# Side-chain replacements in a nanobody against retinol dehydrogenase 16

The site on tetrapod retinol dehydrogenase 16 posed a mixed chemical problem. It combined a charged helix, a strand with available backbone groups, and a helical patch bearing tryptophan and isoleucine, so a binder had to cover nonpolar surface while replacing the water around polar groups.

Target sequence: MWLPLLVVLGLIFLYRWHRQSQILEDLSDKYVFITGCDTGFGNLLAKQLDSQGINVLAACLTEKGAQNLEKEASSRLQTVILDVTDSQSVNSAAKWASTIIKEKGLWGLVNNAGIGIPGGPNEWLSKDDFLKVINVNLLGAVDVTLHFLPLIRKARGRIVNVSSVAGRISICGGGYCISKYGIECFSDSLRRTSAESLRSSRPAIL

Starting nanobody (VHH): DVQLQESGGGLVQAGGSLRLSCAASGSILSFKILGWWRQAPGKEREFVARIDSYNFPQLADSVKGRFTISIDSAENTLALQMNRLKPEDTAVYYCFARNKDSYWGQGTQVTVSS

A model of the two together, with the target as the first chain:
């Protein structure tokens, strides 16, 4: 009686252990694209995911930012120069990513590129002050998402839109709040009309 | 341990062309990033172009459509083809190569006369 039960329990344990090992192996086949990796949260996230064995495709605004990131990362991490406000730059980055990822698809897209300035009370800001923030934080994220959709669908990947609600950062008016609501609206609309394999996530709180 | 040597600089009239070459003491294909920076008199060194191990070029906005970066694996050289040169392109041009650490050449002077 006891011996057959122990054999069955042992087989269940070995099966679960095998499944966990297979999950860890699968991380080495995962690709994540992160915008805004020159400094800050994007830089830290890129290094953290790289240390876990994930293939990080890190987009930096400047070559200096890319150089600084690569100095602290493994050989798996690859950089590209990307200005999210320039659609030709976004298109080039998507083609670059496609060359590297091929048929595996993009497991994660992290829209982290963003600016908090110009900011302040709305009545102090011009239309151009709003546009600067909206172009990076909303339209930049939209444009990147749209260009990367084919890659994301191949892997049934996830989109993460980063926002900051830190007590040290005061967001008073301007394009930041508009961009936050806009990207949530865009994400909801995309889920309702998108392919069955796409997963969208809500903005992360830093 | 890594030595980079630029060549092909010189004087050219505006609208002209130059081709810069960079030779490496080791295999140029062993680097993740190869590229060019430049420094005009009294200015900071600025990025011009890079090419990665996937043969994917990226150029600064100021030179897009005019400059082309490429690798000649047969000659073990990095090249910068510079067309429609402007006086503003006058600078010392530095070859660079990197993995984690960066290696720089000594520079070659490019002067564009009006």
């Amino acid at each position: 009686m006891w011996l057959p039960l122990l054999v069955v329990l042992g087989l269940i344990f070995l099966y679960r252990w095998h499944r966990q090992s297979q999950i860890l192996e699968d991380l080495s086949d995962k690709y994540v694209f992160i915008t805004g990796c020159d400094t800050g949260f994007g830089n830290l996230l890129a290094k953290q995911l790289d240390s876990q064995g994930i293939n990080v495709l890190a987009a930096c605004l400047t070559e200096k930012g890319a150089q600084n990131l690569e100095k602290e990362a493994s050989s798996r991490l690859q950089t590209v120069i990307l200005d999210v406000t320039d659609s030709q730059s976004v298109n080039s980055a998507a083609k670059w990513a496609s060359t590297i990822i091929k048929e595996k698809g993009l497991w994660g897209l992290v829209n982290n590129a963003g600016i908090g300035i110009p900011g302040g009370p709305n009545e102090w800001l011009s239309k151009d002050d709003f546009l600067k923030v909206i172009n990076v934080n909303l339209l930049g994220a939209v444009d990147v998402t749209l260009h990367f959709l084919p890659l994301i669908r191949k892997a049934r990947g996830r989109i993460v839109n980063v926002s900051s609600v830190a007590g040290r950062i005061s967001i008073c008016g301007g394009g930041y709040c508009i961009s936050k609501y806009g990207i949530e609206c865009f994400s909801d609309s995309l889920r309702r009309t998108s392919a069955e394999s796409l997963r969208s996530s809500r903005p992360a709180i830093l | 341990d890594v030595q980079l040597q630029e060549s092909g600089g010189g004087l050219v009239q505006a609208g002209g062309s130059l081709r810069l070459s960079c030779a490496a003491s080791g295999s140029i294909l062993s680097f993740k990033i190869l590229g060019w920076w430049r420094q005009a008199p009294g200015k900071e060194r600025e990025f011009v172009a890079r090419i990665d191990s996937y043969n994917f070029p990226q150029l600064a906005d100021s030179v897009k459509g005019r400059f082309t970066i490429s690798i000649d694996s047969a000659e073990n050289t990095l090249a910068l083809q510079m067309n429609r040169l402007k006086p503003e392109d006058t600078a010392v041009y530095y070859c660079f190569a990197r993995n984690k650490d960066s290696y720089w050449g000594q520079g070659t002077q490019v002067t564009v006369s009006s």

Residues were numbered sequentially along each chain, not by an antibody scheme. All structures and binding effects came from prediction and are presumably sensible estimates, but none was measured. Each variant was compared with the parent sequence, the best design up to that point.

## Lys32His

Lys32His, in the binder's CDR1, lowered predicted affinity sharply. Lysine had hydrogen-bonded to the backbone of target Leu77, whereas histidine rested against Ser75 of the same loop. The shorter ring probably could not reach the backbone, and lysine was retained.

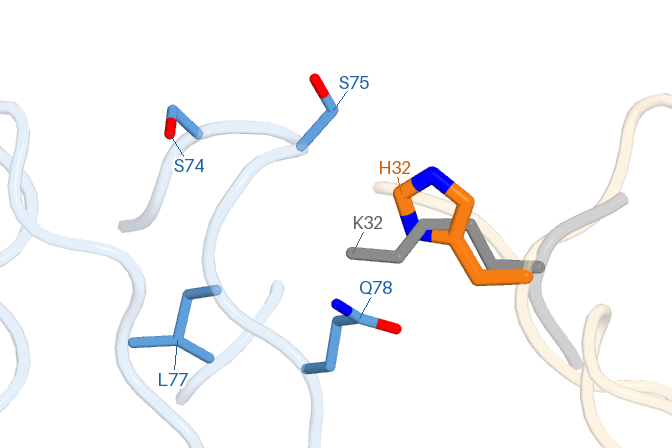
Lys32His near target Ser75 and Leu77, with the old side chain gray, the new one orange and target residues blue. Only one of the repeated predictions is pictured each time, with dashes for its possible hydrogen bonds; some don't hold up in repeat predictions, and the text doesn't count them.

## Arg50Phe

Predicted affinity fell steeply with Arg50Phe in CDR2. Arginine had formed a salt bridge with target Glu63, hydrogen-bonded to both the side chain and backbone of Thr79, and lain against Ile81. Phenylalanine could supply none of those polar bonds, and the variant could not be placed reliably on the target.

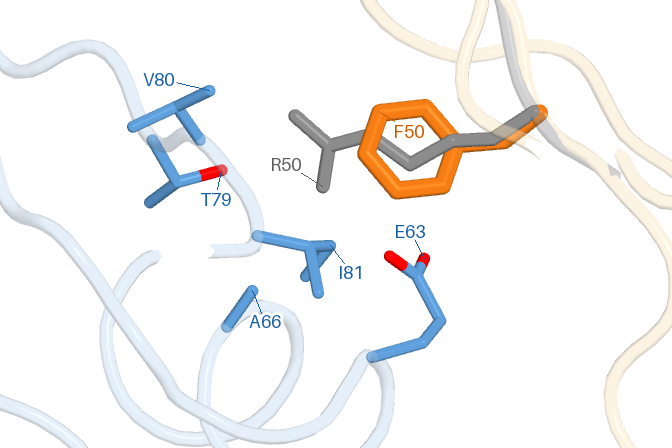
Arg50Phe laid onto the earlier design's pose, with target Glu63, Thr79 and Ile81.

## Lys100Ile

The CDR3 replacement Lys100Ile caused a large fall in predicted affinity and left the binding orientation uncertain. Lysine had only grazed target Glu70, Lys71 and Ala73, too little contact to explain the loss. A branched hydrocarbon may have been ill suited to these polar surroundings.

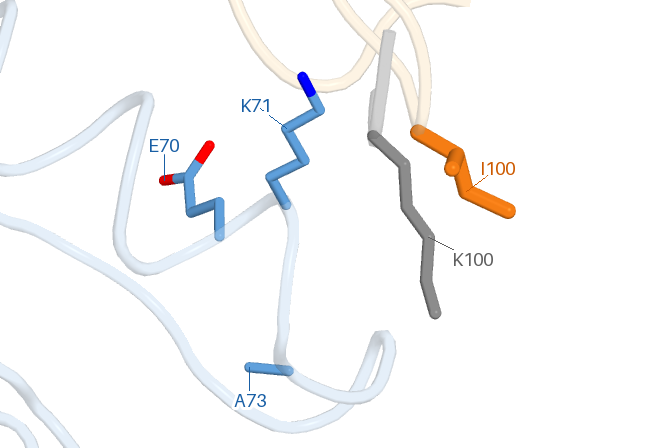
Lys100Ile superimposed on the earlier design's pose, beside target Glu70, Lys71 and Ala73.

## Arg50Lys

With Arg50Lys, predicted affinity dropped far below that of the parent sequence, and no dependable binding geometry emerged. Positive charge alone thus seemed insufficient. Arginine's broad guanidinium group had linked target Glu63 on the helix to Thr79 on the strand, a span probably beyond lysine's single amine.

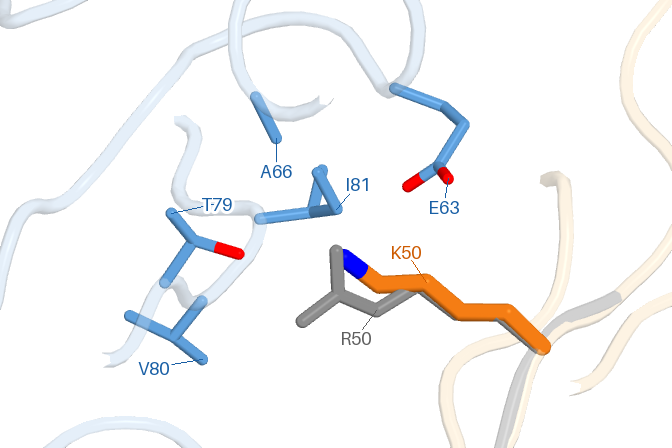
Arg50Lys laid onto the earlier design's pose, near target Glu63 and Thr79.

## Ser53Lys

Ser53Lys in CDR2 raised predicted affinity. Serine had made no consistent contact with the target, and the longer lysine just brushed target Gln78. So faint a contact did not account for the gain. The replacement was carried forward in the parent sequence.

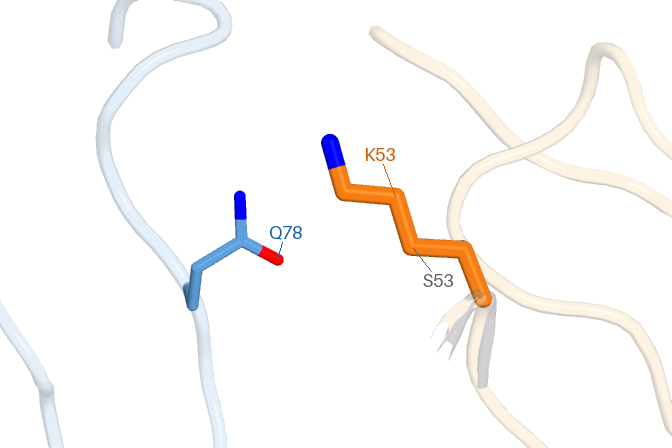
Ser53Lys beside target Gln78.

## Arg98His

A large fall in predicted affinity followed Arg98His in CDR3, and the complex could not be modelled with confidence. Arginine had formed salt bridges with target Glu63 and Glu70 while lying against Gln67 between them. Histidine, shorter and mostly neutral, was unlikely to engage both acids.

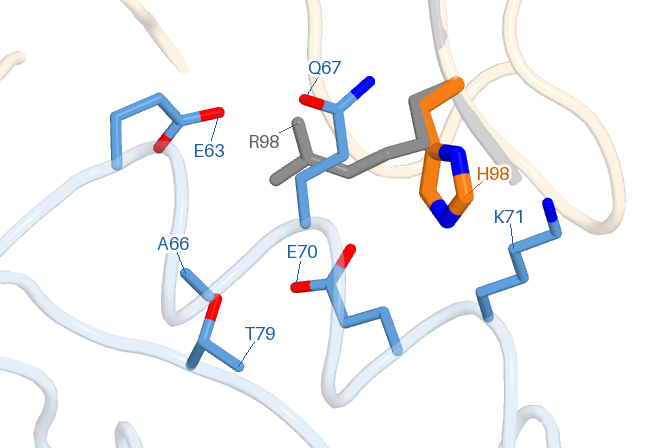
Arg98His superimposed on the earlier design's pose, with target Glu63, Gln67 and Glu70.

## Asp52Glu

Asp52Glu in CDR2 reduced predicted affinity greatly. Aspartate had hydrogen-bonded to target Trp96, while the glutamate variant had no trustworthy placement. Because the charge was unchanged, the extra methylene was the likely cause, perhaps pushing the carboxylate out of register with the indole NH.

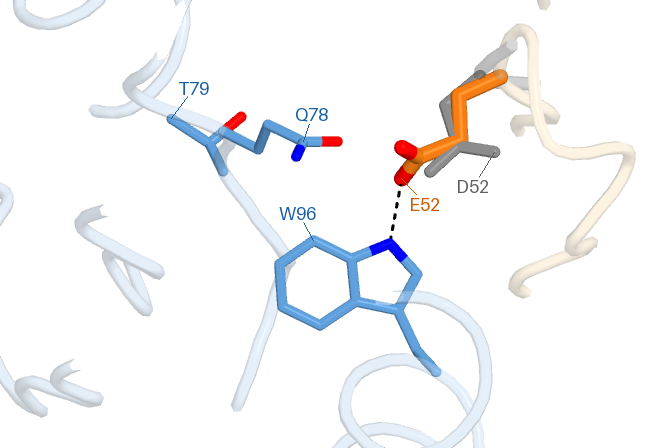
Asp52Glu near target Gln78, Thr79 and Trp96.

## Gln58Phe

Predicted affinity fell markedly with Gln58Phe in CDR2. Glutamine had both rested on target Ile81 and hydrogen-bonded to its backbone, but phenylalanine kept only the nonpolar contact. A new hydrogen bond from binder Tyr54 to target Gln78 did not compensate, suggesting that the strand needed a polar partner at this spot.

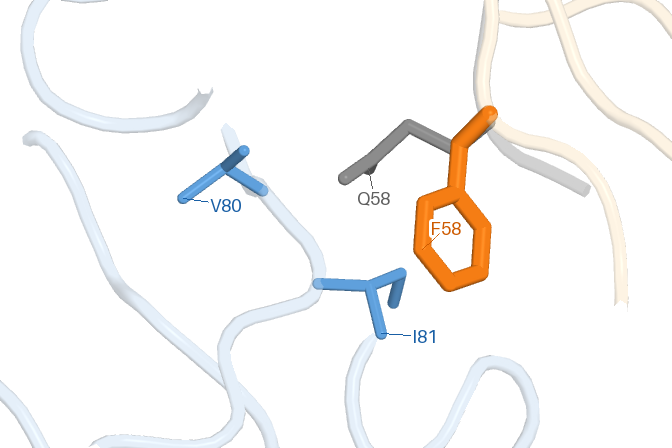
Gln58Phe beside target Val80 and Ile81.

## Arg98Ser

Arg98Ser also produced a steep fall in predicted affinity, with no well-defined bound arrangement. Serine had neither the charge nor the length to replace the salt bridges to target Glu63 and Glu70. Like the histidine result, this pointed to a need for a long cation along the acidic helix.

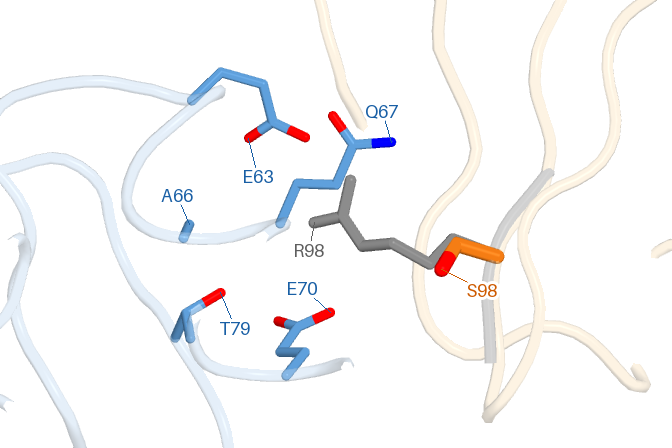
Arg98Ser laid onto the earlier design's pose, near target Glu63, Gln67 and Glu70.

## Phe56Ile

The CDR2 replacement Phe56Ile sent predicted affinity sharply down and left the docking unresolved. Phenylalanine had lain against target Ser92 and Trp96, one helical turn apart. Isoleucine was still hydrophobic, so the loss probably reflected shape, with a flat ring covering this surface better than a small branched chain.

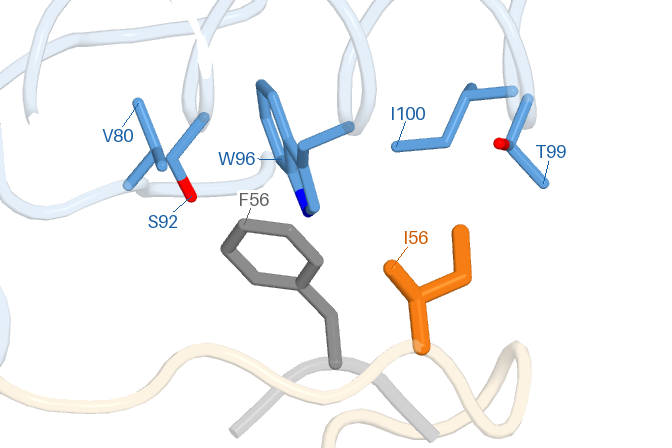
Phe56Ile near target Ser92 and Trp96.

## Lys100Arg

Lys100Arg left predicted affinity essentially unchanged. In this comparison, lysine and arginine each leaned on target Lys71 and hydrogen-bonded to the backbone of Ala73, a closer engagement than lysine had shown earlier. The variant also brought binder Lys32 against target Ser75. The two long cations appeared interchangeable, and the parent sequence kept lysine.

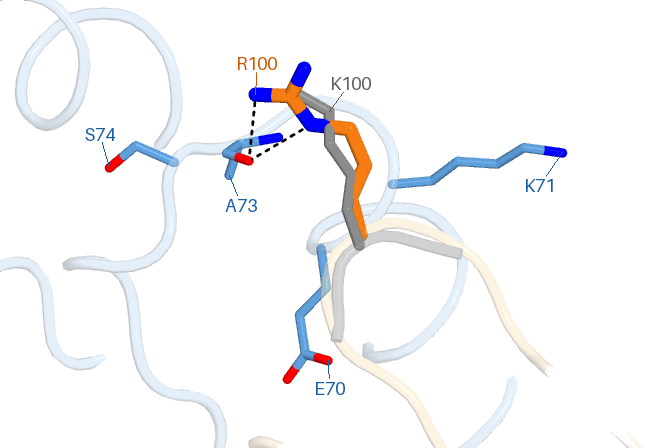
Lys100Arg beside target Glu70, Lys71 and Ala73.

## Arg50Gln

Predicted affinity dropped heavily with Arg50Gln, and the variant's position on the target was uncertain. Glutamine could donate hydrogen bonds but could not form the salt bridge with target Glu63. With the phenylalanine and lysine results, this suggested that the position needed charge, reach and several donors together.

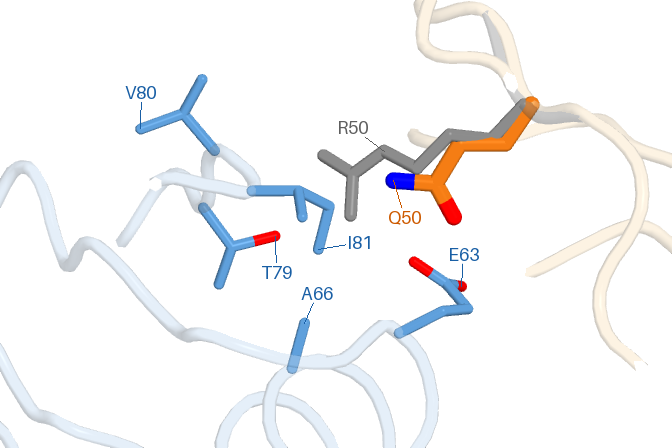
Arg50Gln superimposed on the earlier design's pose, with target Glu63, Thr79 and Ile81.

## Ser102Thr

Predicted affinity rose with Ser102Thr in CDR3. Both side chains hydrogen-bonded to target Gln67, so the contacts did not explain the difference. Threonine's methyl group may have steadied the hydroxyl or the local backbone. This replacement joined Ser53Lys in the parent sequence.

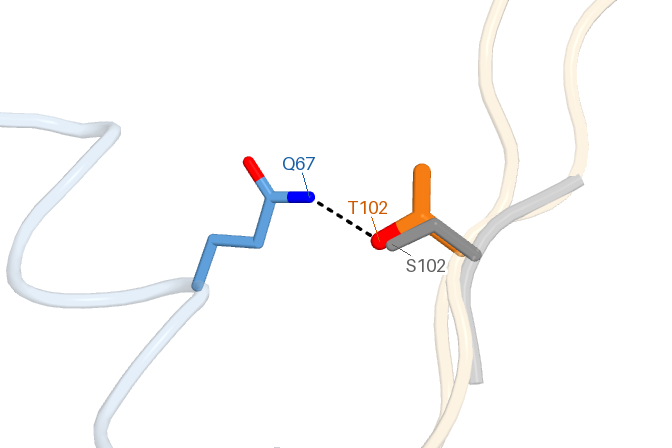
Ser102Thr beside target Gln67.

## Lys100Glu

Lys100Glu lowered predicted affinity, although both residues only skimmed target Glu70, Lys71 and Ala73. Repulsion from Glu70 may have contributed, but charge alone could not explain why isoleucine had caused a larger fall. The position appeared to prefer a long polar side chain, ideally a positive one, and lysine stayed.

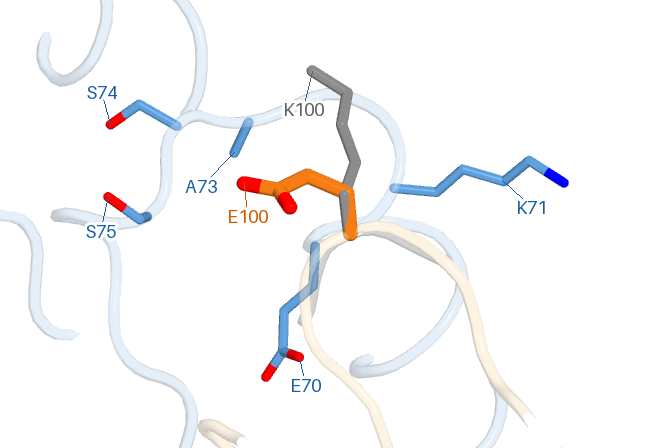
Lys100Glu near target Glu70, Lys71 and Ala73.

## Tyr54Val

Tyr54Val in CDR2 made no appreciable difference to predicted affinity. Tyrosine had rested against Gln78 and Ile100 of the target, while valine contacted the target's Thr99 and Ile100. The shared nonpolar contact may have been sufficient without a ring. The replacement was not carried forward.

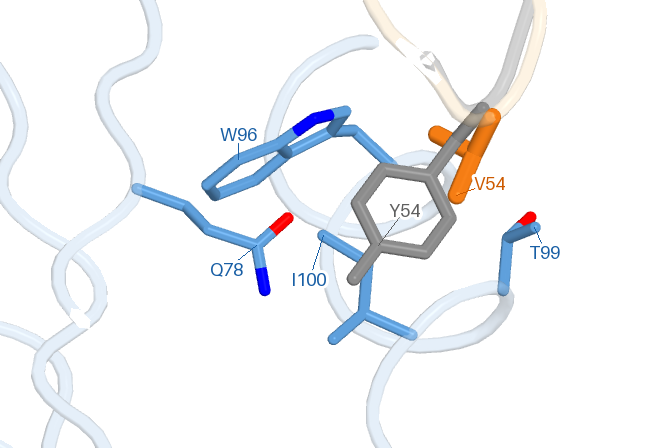
Tyr54Val with target Gln78, Thr99 and Ile100.

## The resulting design

The best design was Ser53Lys/Ser102Thr. Its predicted affinity was far above that of the starting nanobody, and its confidently modelled interface preserved the original contacts.

Final sequence: DVQLQESGGGLVQAGGSLRLSCAASGSILSFKILGWWRQAPGKEREFVARIDKYNFPQLADSVKGRFTISIDSAENTLALQMNRLKPEDTAVYYCFARNKDTYWGQGTQVTVSS

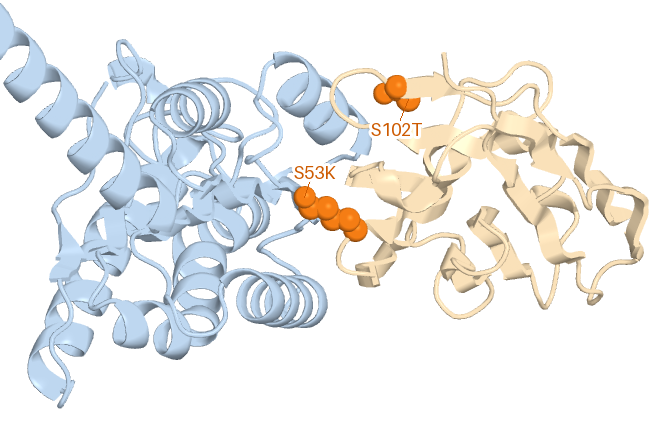
The final complex, with the target pale blue, the binder pale orange and the side chains that differ from the start as orange spheres.

## What the predictions favored

The predictions favored arginine at binder positions 50 and 98, one linking target Glu63 to Thr79 and the other spanning Glu63 and Glu70. Binder Trp37 and Phe47, framework residues that also lay against target Glu63, were not varied. Target backbone groups at Leu77 and Ile81 were best served by the flexible, polar side chains of binder Lys32 and Gln58. Target Trp96 favored a short acid at binder position 52 and an aromatic ring at 56.

Elsewhere in the binder, the predictions preferred lysine at 53 and threonine at 102 over serine, and accepted tyrosine or valine at 54 and lysine or arginine at 100. They argued against replacing either central arginine, trading backbone hydrogen bonds for ring contacts, lengthening the acid at 52, removing the ring at 56, or placing a hydrophobic or acidic side chain at 100.